Substitutions in an antibody Fv designed against a bacterial peroxiredoxin

The starting design was an antibody Fv that sat across two patches of a bacterial thioredoxin-dependent peroxiredoxin. All structures and binding outcomes described here are predictions, with no measurements behind them.

Target sequence: MDKVQPITCVATSDLTVNIPDTQGRNIVLYFYPKDATPGCTTEGQDFRDNHQAFVDANSVIYGVSKDDLAKHEKFKAKQEFPFELIADTEGELCEAFGVWQLKKFMGKEYMGIVRSTFVIDANGNVLKSWDKVKVKGHVDEVLAFVKTL

Starting design: VH: DVQLQESGPSLVKPSQTLSLTCSVTGDSISKGILSWIRKFPGNRLEYMGYVDDQDEAYYNPSLKSRISITRDTSKNQYYLDLNSVTTEDTATYYCANDDEGYWGQGTLVTVSA VL: DIVLTQSPATLSVTPGNSVSLSCRASQSGDDVFHWYQQKSHESPRLLIKYISVLESGIPSRFRGRGRGTRFRLSINSVETEDFGMYFCQQVGIHHATFGGGTKLEIK

Predicted complex (target, then binder):
Amino acid sequence: MDKVQPITCVATSDLTVNIPDTQGRNIVLYFYPKDATPGCTTEGQDFRDNHQAFVDANSVIYGVSKDDLAKHEKFKAKQEFPFELIADTEGELCEAFGVWQLKKFMGKEYMGIVRSTFVIDANGNVLKSWDKVKVKGHVDEVLAFVKTL
Amino acid sequence: DVQLQESGPSLVKPSQTLSLTCSVTGDSISKGILSWIRKFPGNRLEYMGYVDDQDEAYYNPSLKSRISITRDTSKNQYYLDLNSVTTEDTATYYCANDDEGYWGQGTLVTVSA
Amino acid sequence: DIVLTQSPATLSVTPGNSVSLSCRASQSGDDVFHWYQQKSHESPRLLIKYISVLESGIPSRFRGRGRGTRFRLSINSVETEDFGMYFCQQVGIHHATFGGGTKLEIK
Repeated sequence: MDKVQPITCVATSDLTVNIPDTQGRNIVLYFYPKDATPGCTTEGQDFRDNHQAFVDANSVIYGVSKDDLAKHEKFKAKQEFPFELIADTEGELCEAFGVWQLKKFMGKEYMGIVRSTFVIDANGNVLKSWDKVKVKGHVDEVLAFVKTL
Repeated sequence: DVQLQESGPSLVKPSQTLSLTCSVTGDSISKGILSWIRKFPGNRLEYMGYVDDQDEAYYNPSLKSRISITRDTSKNQYYLDLNSVTTEDTATYYCANDDEGYWGQGTLVTVSA
Repeated sequence: DIVLTQSPATLSVTPGNSVSLSCRASQSGDDVFHWYQQKSHESPRLLIKYISVLESGIPSRFRGRGRGTRFRLSINSVETEDFGMYFCQQVGIHHATFGGGTKLEIK
């Protein structure tokens, strides 16, 4: 995926979010499997703890999962995330970015979100993507990249 | 030739946290999925939960408020913490690799005053 | 919440005879259903996956069958190495349930 078609999403704080950003910022769009699980919590905390550095690099962070807005508001409030969470309950965004994939547990196949991150410029170009993300060190990599833009 | 070995205390007092380690040799755990299963006296098996290759953990609902499963890829280890144990948590604890069906040898943990 | 009921709890058999072990689910699930074997002083091992598919290295005298809520494990001409515990398992999304087990012992 090299270019994102414009899409509007519902997010926390009673906001709608435009991808690409209508104010000329880069979007750091990170997809995670489920609210309040250990890995998703750590990833969000890493983005939170580096949030000002992303702002300084003309970037806005959005987290995406299929959890509903009520769950997202609870997760955001408990973790004090300064960024918004997109409620992709119907999976449109996850499917558009190709992160809704077949997974397997003890022979049981199911669909799930593969942890991924995309950096999207204001023209909708995907400047960089990370797939099958491991949380340790990831946010530092993303930050280092956005600082080069 | 992947090997799994459980380690930790064999005796834990009620209300304490049971903490176990699963050490893996013969391959890196970075892409692995690992489950914890326990066997009670009387031979009943209970699936406890797993941690996946993206550091997500999923737990048996009966244990959700008390259980934590984590890993450290730099040490090639998985961990189980079970809080607020009672004598009913006395069991043999196994770690098991999901894809290959390998189980550790098991470690007996007794919860007793 | 699926409950798996295995019967009988204990099955005594003379080597050379054939046996059948039962596992019944409280409700119907997908075909993701496995059998495990645990011999004395050993860890459990996967025996049969997806109701009827033998795991690599498992002798052809083992056979799984079933559908819906009723599953069976058969052993033709039981050998002395077959004695031990047998557990059924049903797998859902992010969870699994084991049956109570059947002990297969020498008569």

Binder residues are marked HC (heavy chain) or LC (light chain) and numbered sequentially along each chain; unmarked residues are the target's. Both chains surrounded the turn from F105 to Y110. HC Y47, HC Y50 and LC V91 lay against F105, while HC D98 and LC H34 hydrogen-bonded to the M106 backbone and LC D30 formed a salt bridge with K108. At the second patch, CDR-H2 met T37 through C40 and R115.

Round 1 combined HC D55S and LC Y50E. The aspartate had grazed G39 and V135, and the tyrosine had rested on G107, hydrogen-bonding to its backbone. The pair was predicted to be tolerated, without gain, and was not kept. Serine only brushed G39 and glutamate only brushed G107, suggesting that the tyrosine's contacts were dispensable.

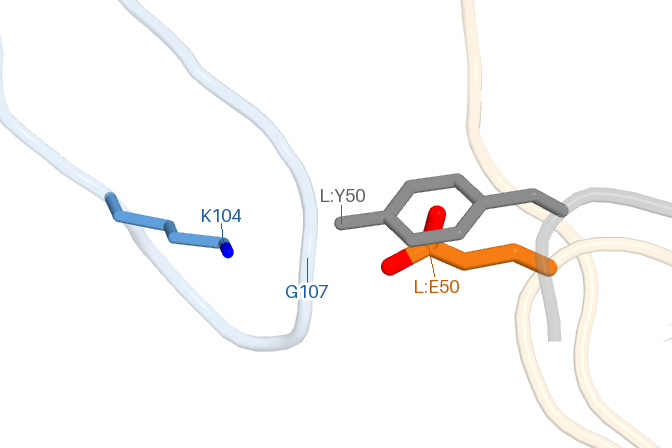
LC Y50E near K104 and G107, with the old side chain gray, the new one orange and target residues blue. In every panel, a dashed line is a polar contact in that particular model; the text goes by what most predictions agree on, which may be fewer bonds.

In round 2, HC Y50R replaced a ring lying against F105, and HC D98Y replaced an aspartate that contacted M106 and bonded to its backbone. Together they were predicted to be severely damaging. No reliable pose emerged. Charge or extra bulk may have suited this hydrophobic pair poorly, but neither substitution was tested alone.

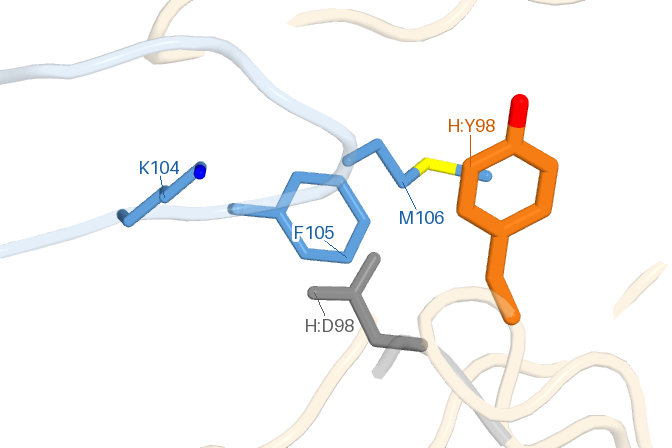
HC D98Y beside K104, F105 and M106.

Round 3 shortened two side chains with HC E56D and LC I93V. The glutamate had paired with R115 and hydrogen-bonded to T37 and the G39 and C40 backbones; the isoleucine had touched Y110. Predicted binding was essentially unchanged, so the start remained the running best. Aspartate met P33 and kept the salt bridge, while valine still reached Y110. The charge pairing probably mattered more than the lost hydrogen bonds.

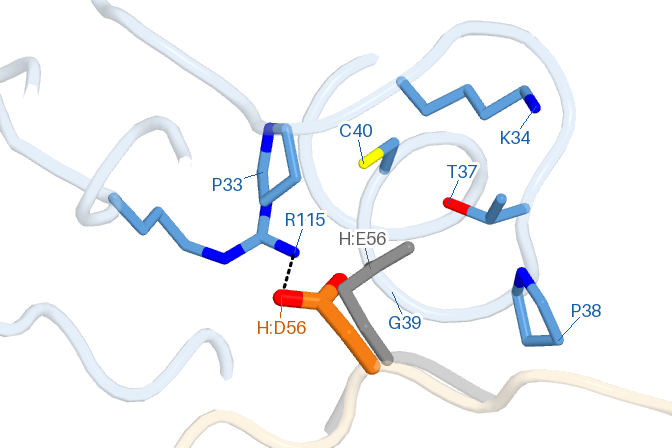
HC E56D with P33, T37, G39, C40 and R115.

Round 4 introduced HC S35G, where serine had skimmed F105 and M106, and LC Y50F, removing the hydroxyl bonded to G107. These were predicted to be tolerated but were not adopted. Glycine made no lasting contact and phenylalanine stayed against G107, so neither hydroxyl appeared essential.

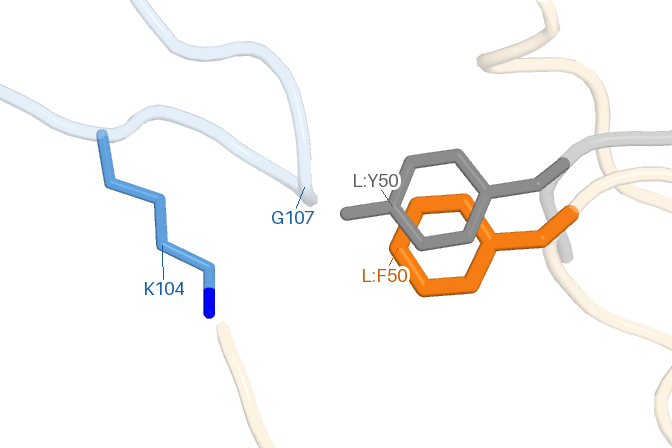
LC Y50F beside K104 and G107.

Round 5 paired LC V91L with LC I93Q. The valine had nestled among F105, M106 and K108, and the isoleucine against Y110. The predicted effect was strongly damaging, and the complex could not be modelled with confidence. Leucine may have crowded the turn, or glutamine may have weakened a nonpolar contact.

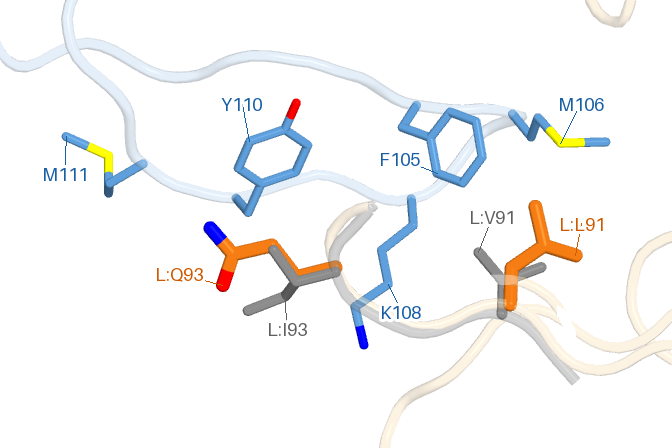
LC V91L and LC I93Q with F105, M106, K108 and Y110.

Round 6 brought HC A57P, at an alanine touching P38, and LC G92E, at a glycine in slight contact with F105 and K108. The combination was predicted to be advantageous and became the running best. Both new residues kept their predecessors' contacts. Elsewhere, the HC D53 backbone bonded to K134, HC Q54 bonded to the I113 backbone and LC I93 reached K108, while HC E56 released G39 and C40. Proline may have stiffened CDR-H2 in a useful shape, although its effect could not be separated from the glutamate's.

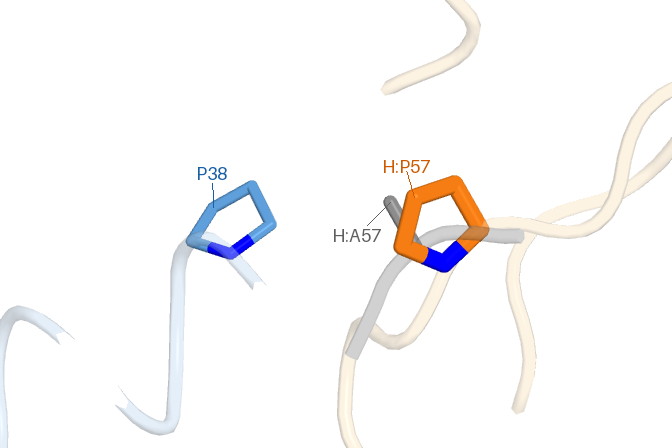
HC A57P beside P38.

Round 7 tested LC V91F alone, replacing the valine among F105, M106 and K108. This was predicted to be highly damaging. As with leucine, no dependable pose was found, consistent with a space too tight for larger side chains.

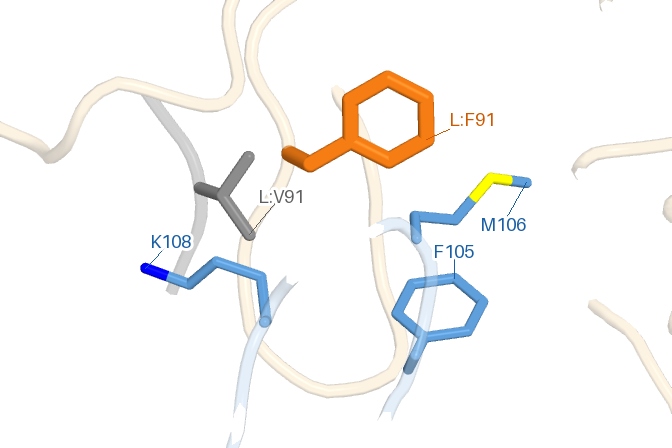
LC V91F with F105, M106 and K108.

Round 8 combined HC S35D, LC V32T and LC Y50F. The serine had lightly touched F105 and M106, the valine had lain against G107 and K108, and the tyrosine had bonded to G107. The set was predicted to be markedly damaging. Threonine retained only K108, phenylalanine stayed on G107, and an M106 backbone bond passed from HC D98 to HC D99. Since LC Y50F had been tolerated earlier, likelier causes were the new charge skirting F105 and M106 or the more polar threonine.

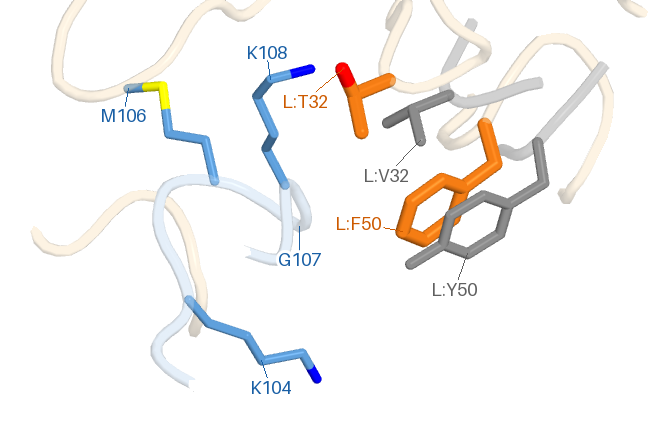
LC V32T and LC Y50F with K104, M106, G107 and K108.

In round 9, LC H95T replaced a histidine at the edge of F105. The predicted effect was neutral, and the running best stood. Threonine made similarly faint contact, suggesting a peripheral position.

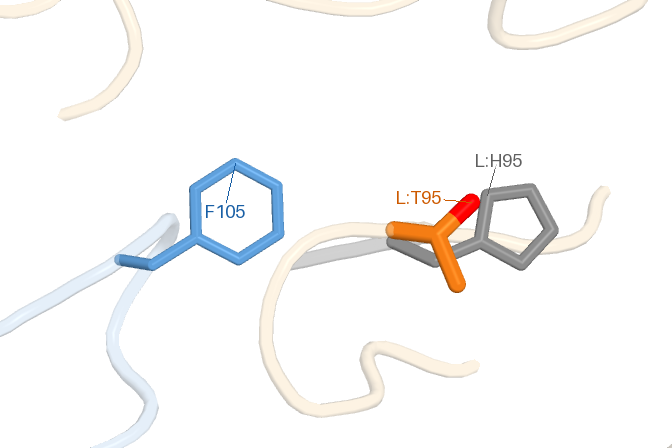
LC H95T near F105.

Round 10 introduced larger aromatics through LC I93Y and LC H95W. The isoleucine had contacted K108 and Y110, and the histidine had grazed F105. The pair was predicted to be damaging. Both replacements kept the same partners, and HC E56 regained its C40 bond, so the contacts did not explain the decline.

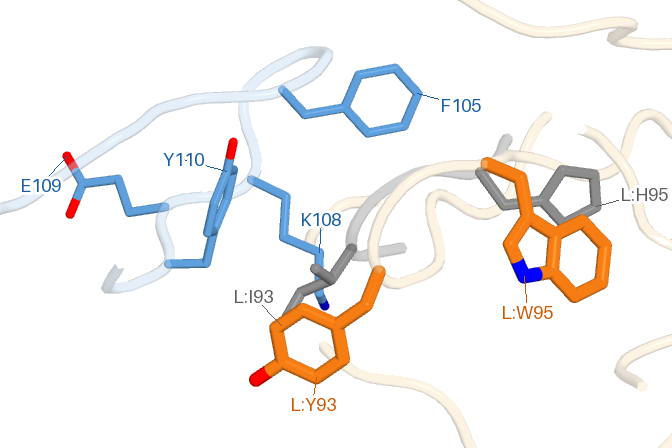
LC I93Y and LC H95W with F105, K108 and Y110.

Round 11 made HC I33Q, HC Q54I and HC E56D. The isoleucine had touched F105; the glutamine had contacted V114 and bonded to the I113 and R115 backbones; the glutamate had engaged P33, T37 and R115. Predicted to be advantageous, the trio was carried forward. HC Q33 now hydrogen-bonded to the K104 backbone, HC I54 lay against K132 and V133, and HC D56 preserved the R115 salt bridge. HC Y59 also reached P38 and HC D98 reached F105, though HC D53 lost its K134 bond. The new packing may have outweighed the lost hydrogen bonds, but no single substitution could be credited.

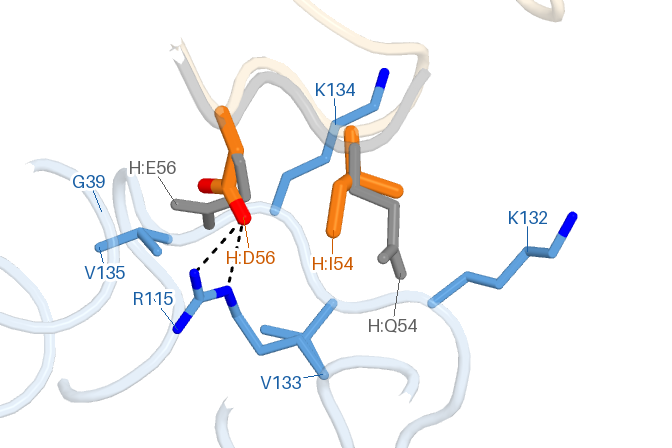
HC Q54I and HC E56D near R115, K132 and V133, with the old binder overlaid on the new pose.

Round 12 isolated LC Y50F, at the tyrosine that covered G107 and bonded to its backbone. The substitution was predicted to be tolerated, leaving the running best unchanged. The ring still covered G107, again implying that the hydrogen bond added little.

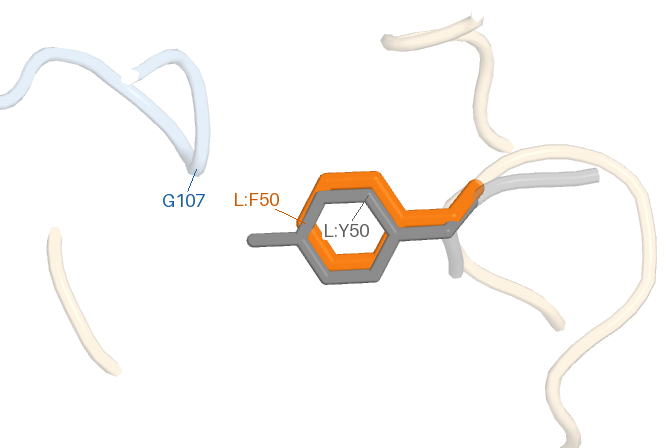
LC Y50F beside G107.

In round 13, HC G101L added a side chain where glycine had made no stable target contact. This was predicted to be advantageous and was retained. Leucine settled against M106, taking over a packing role from HC D98. A hydrocarbon side chain was probably a better neighbor for the nonpolar methionine.

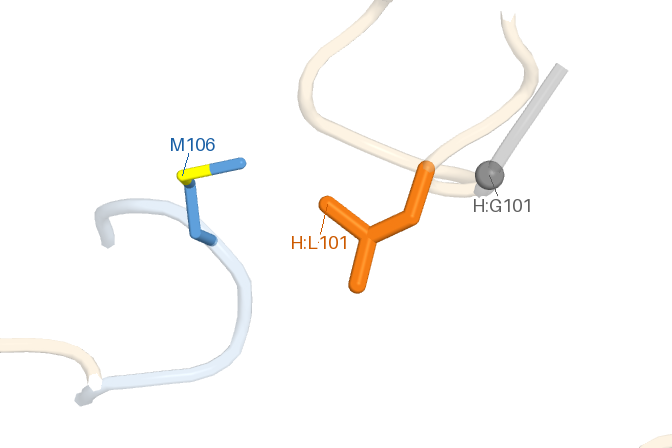
HC G101L beside M106.

Round 14 combined HC D56R, reversing the charge paired with R115, and LC Y50L, replacing the ring on G107. The prediction was severely damaging, with no trustworthy pose. Repulsion between the arginines was the likeliest cause, since LC position 50 had accepted both glutamate and phenylalanine, though leucine was not tested separately.

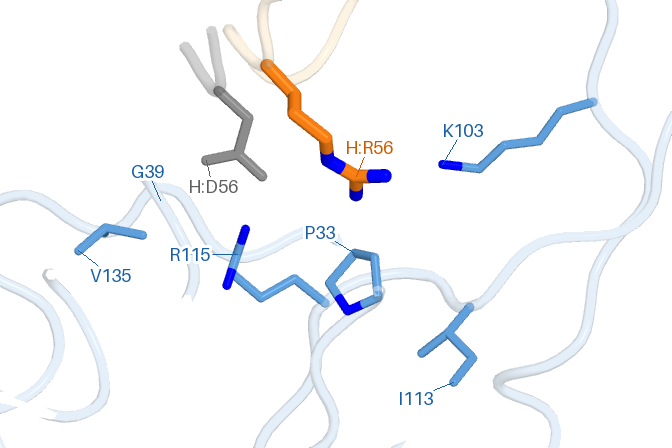
HC D56R with P33, G39, I113 and R115.

Round 15 made HC L101V, shortening the leucine on M106, and LC V32L, enlarging the valine on G107 and K108. These were predicted to be strongly damaging together. LC L32 kept both partners, but HC V101 had no steady contact. Although HC E100 now touched M106, HC D98 lost its M106 bond and F105 contact, and HC I54 left V133. Valine was probably too short, and the bulkier LC residue may also have displaced the turn.

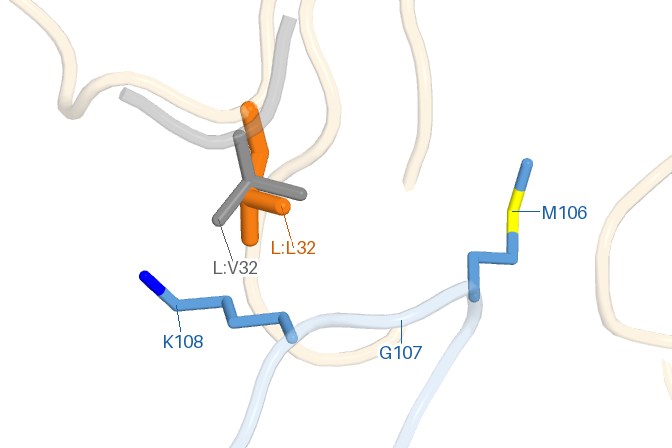
LC V32L with M106, G107 and K108.

The best design overall came from round 13 and carried HC I33Q, HC Q54I, HC E56D, HC A57P, HC G101L and LC G92E. It was predicted to be far better than the start, with a confidently modelled interface.

Final design: VH: DVQLQESGPSLVKPSQTLSLTCSVTGDSISKGQLSWIRKFPGNRLEYMGYVDDIDDPYYNPSLKSRISITRDTSKNQYYLDLNSVTTEDTATYYCANDDELYWGQGTLVTVSA VL: DIVLTQSPATLSVTPGNSVSLSCRASQSGDDVFHWYQQKSHESPRLLIKYISVLESGIPSRFRGRGRGTRFRLSINSVETEDFGMYFCQQVEIHHATFGGGTKLEIK

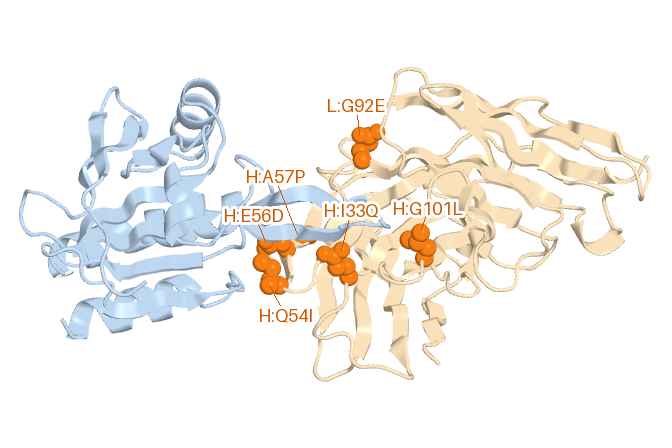
The whole final complex, with the target pale blue, the binder pale orange and side chains differing from the start as orange spheres.

The predictions favored a close nonpolar fit around F105 and M106: aromatics at HC 47 and HC 50, a compact valine at LC 91 and leucine at HC 101, with LC V32 beside G107 and K108. Polar side chains at HC 33, HC 98 and LC 34 bonded to the target's backbone. Acidic residues met its basic ones, pairing HC 56 with R115, HC D53 with K132 and LC D30 with K108, while HC I54 and HC P57 supplied nonpolar contacts with V133 and P38. LC 50 was comparatively forgiving. The clearest thing to avoid was extra bulk at LC 91. On the evidence of combined substitutions, the predictions also disfavored new charge or a large ring crowding F105 and M106, a shorter residue than leucine at HC 101, replacing LC V32, large aromatics at LC 93 and LC 95, and positive charge facing R115.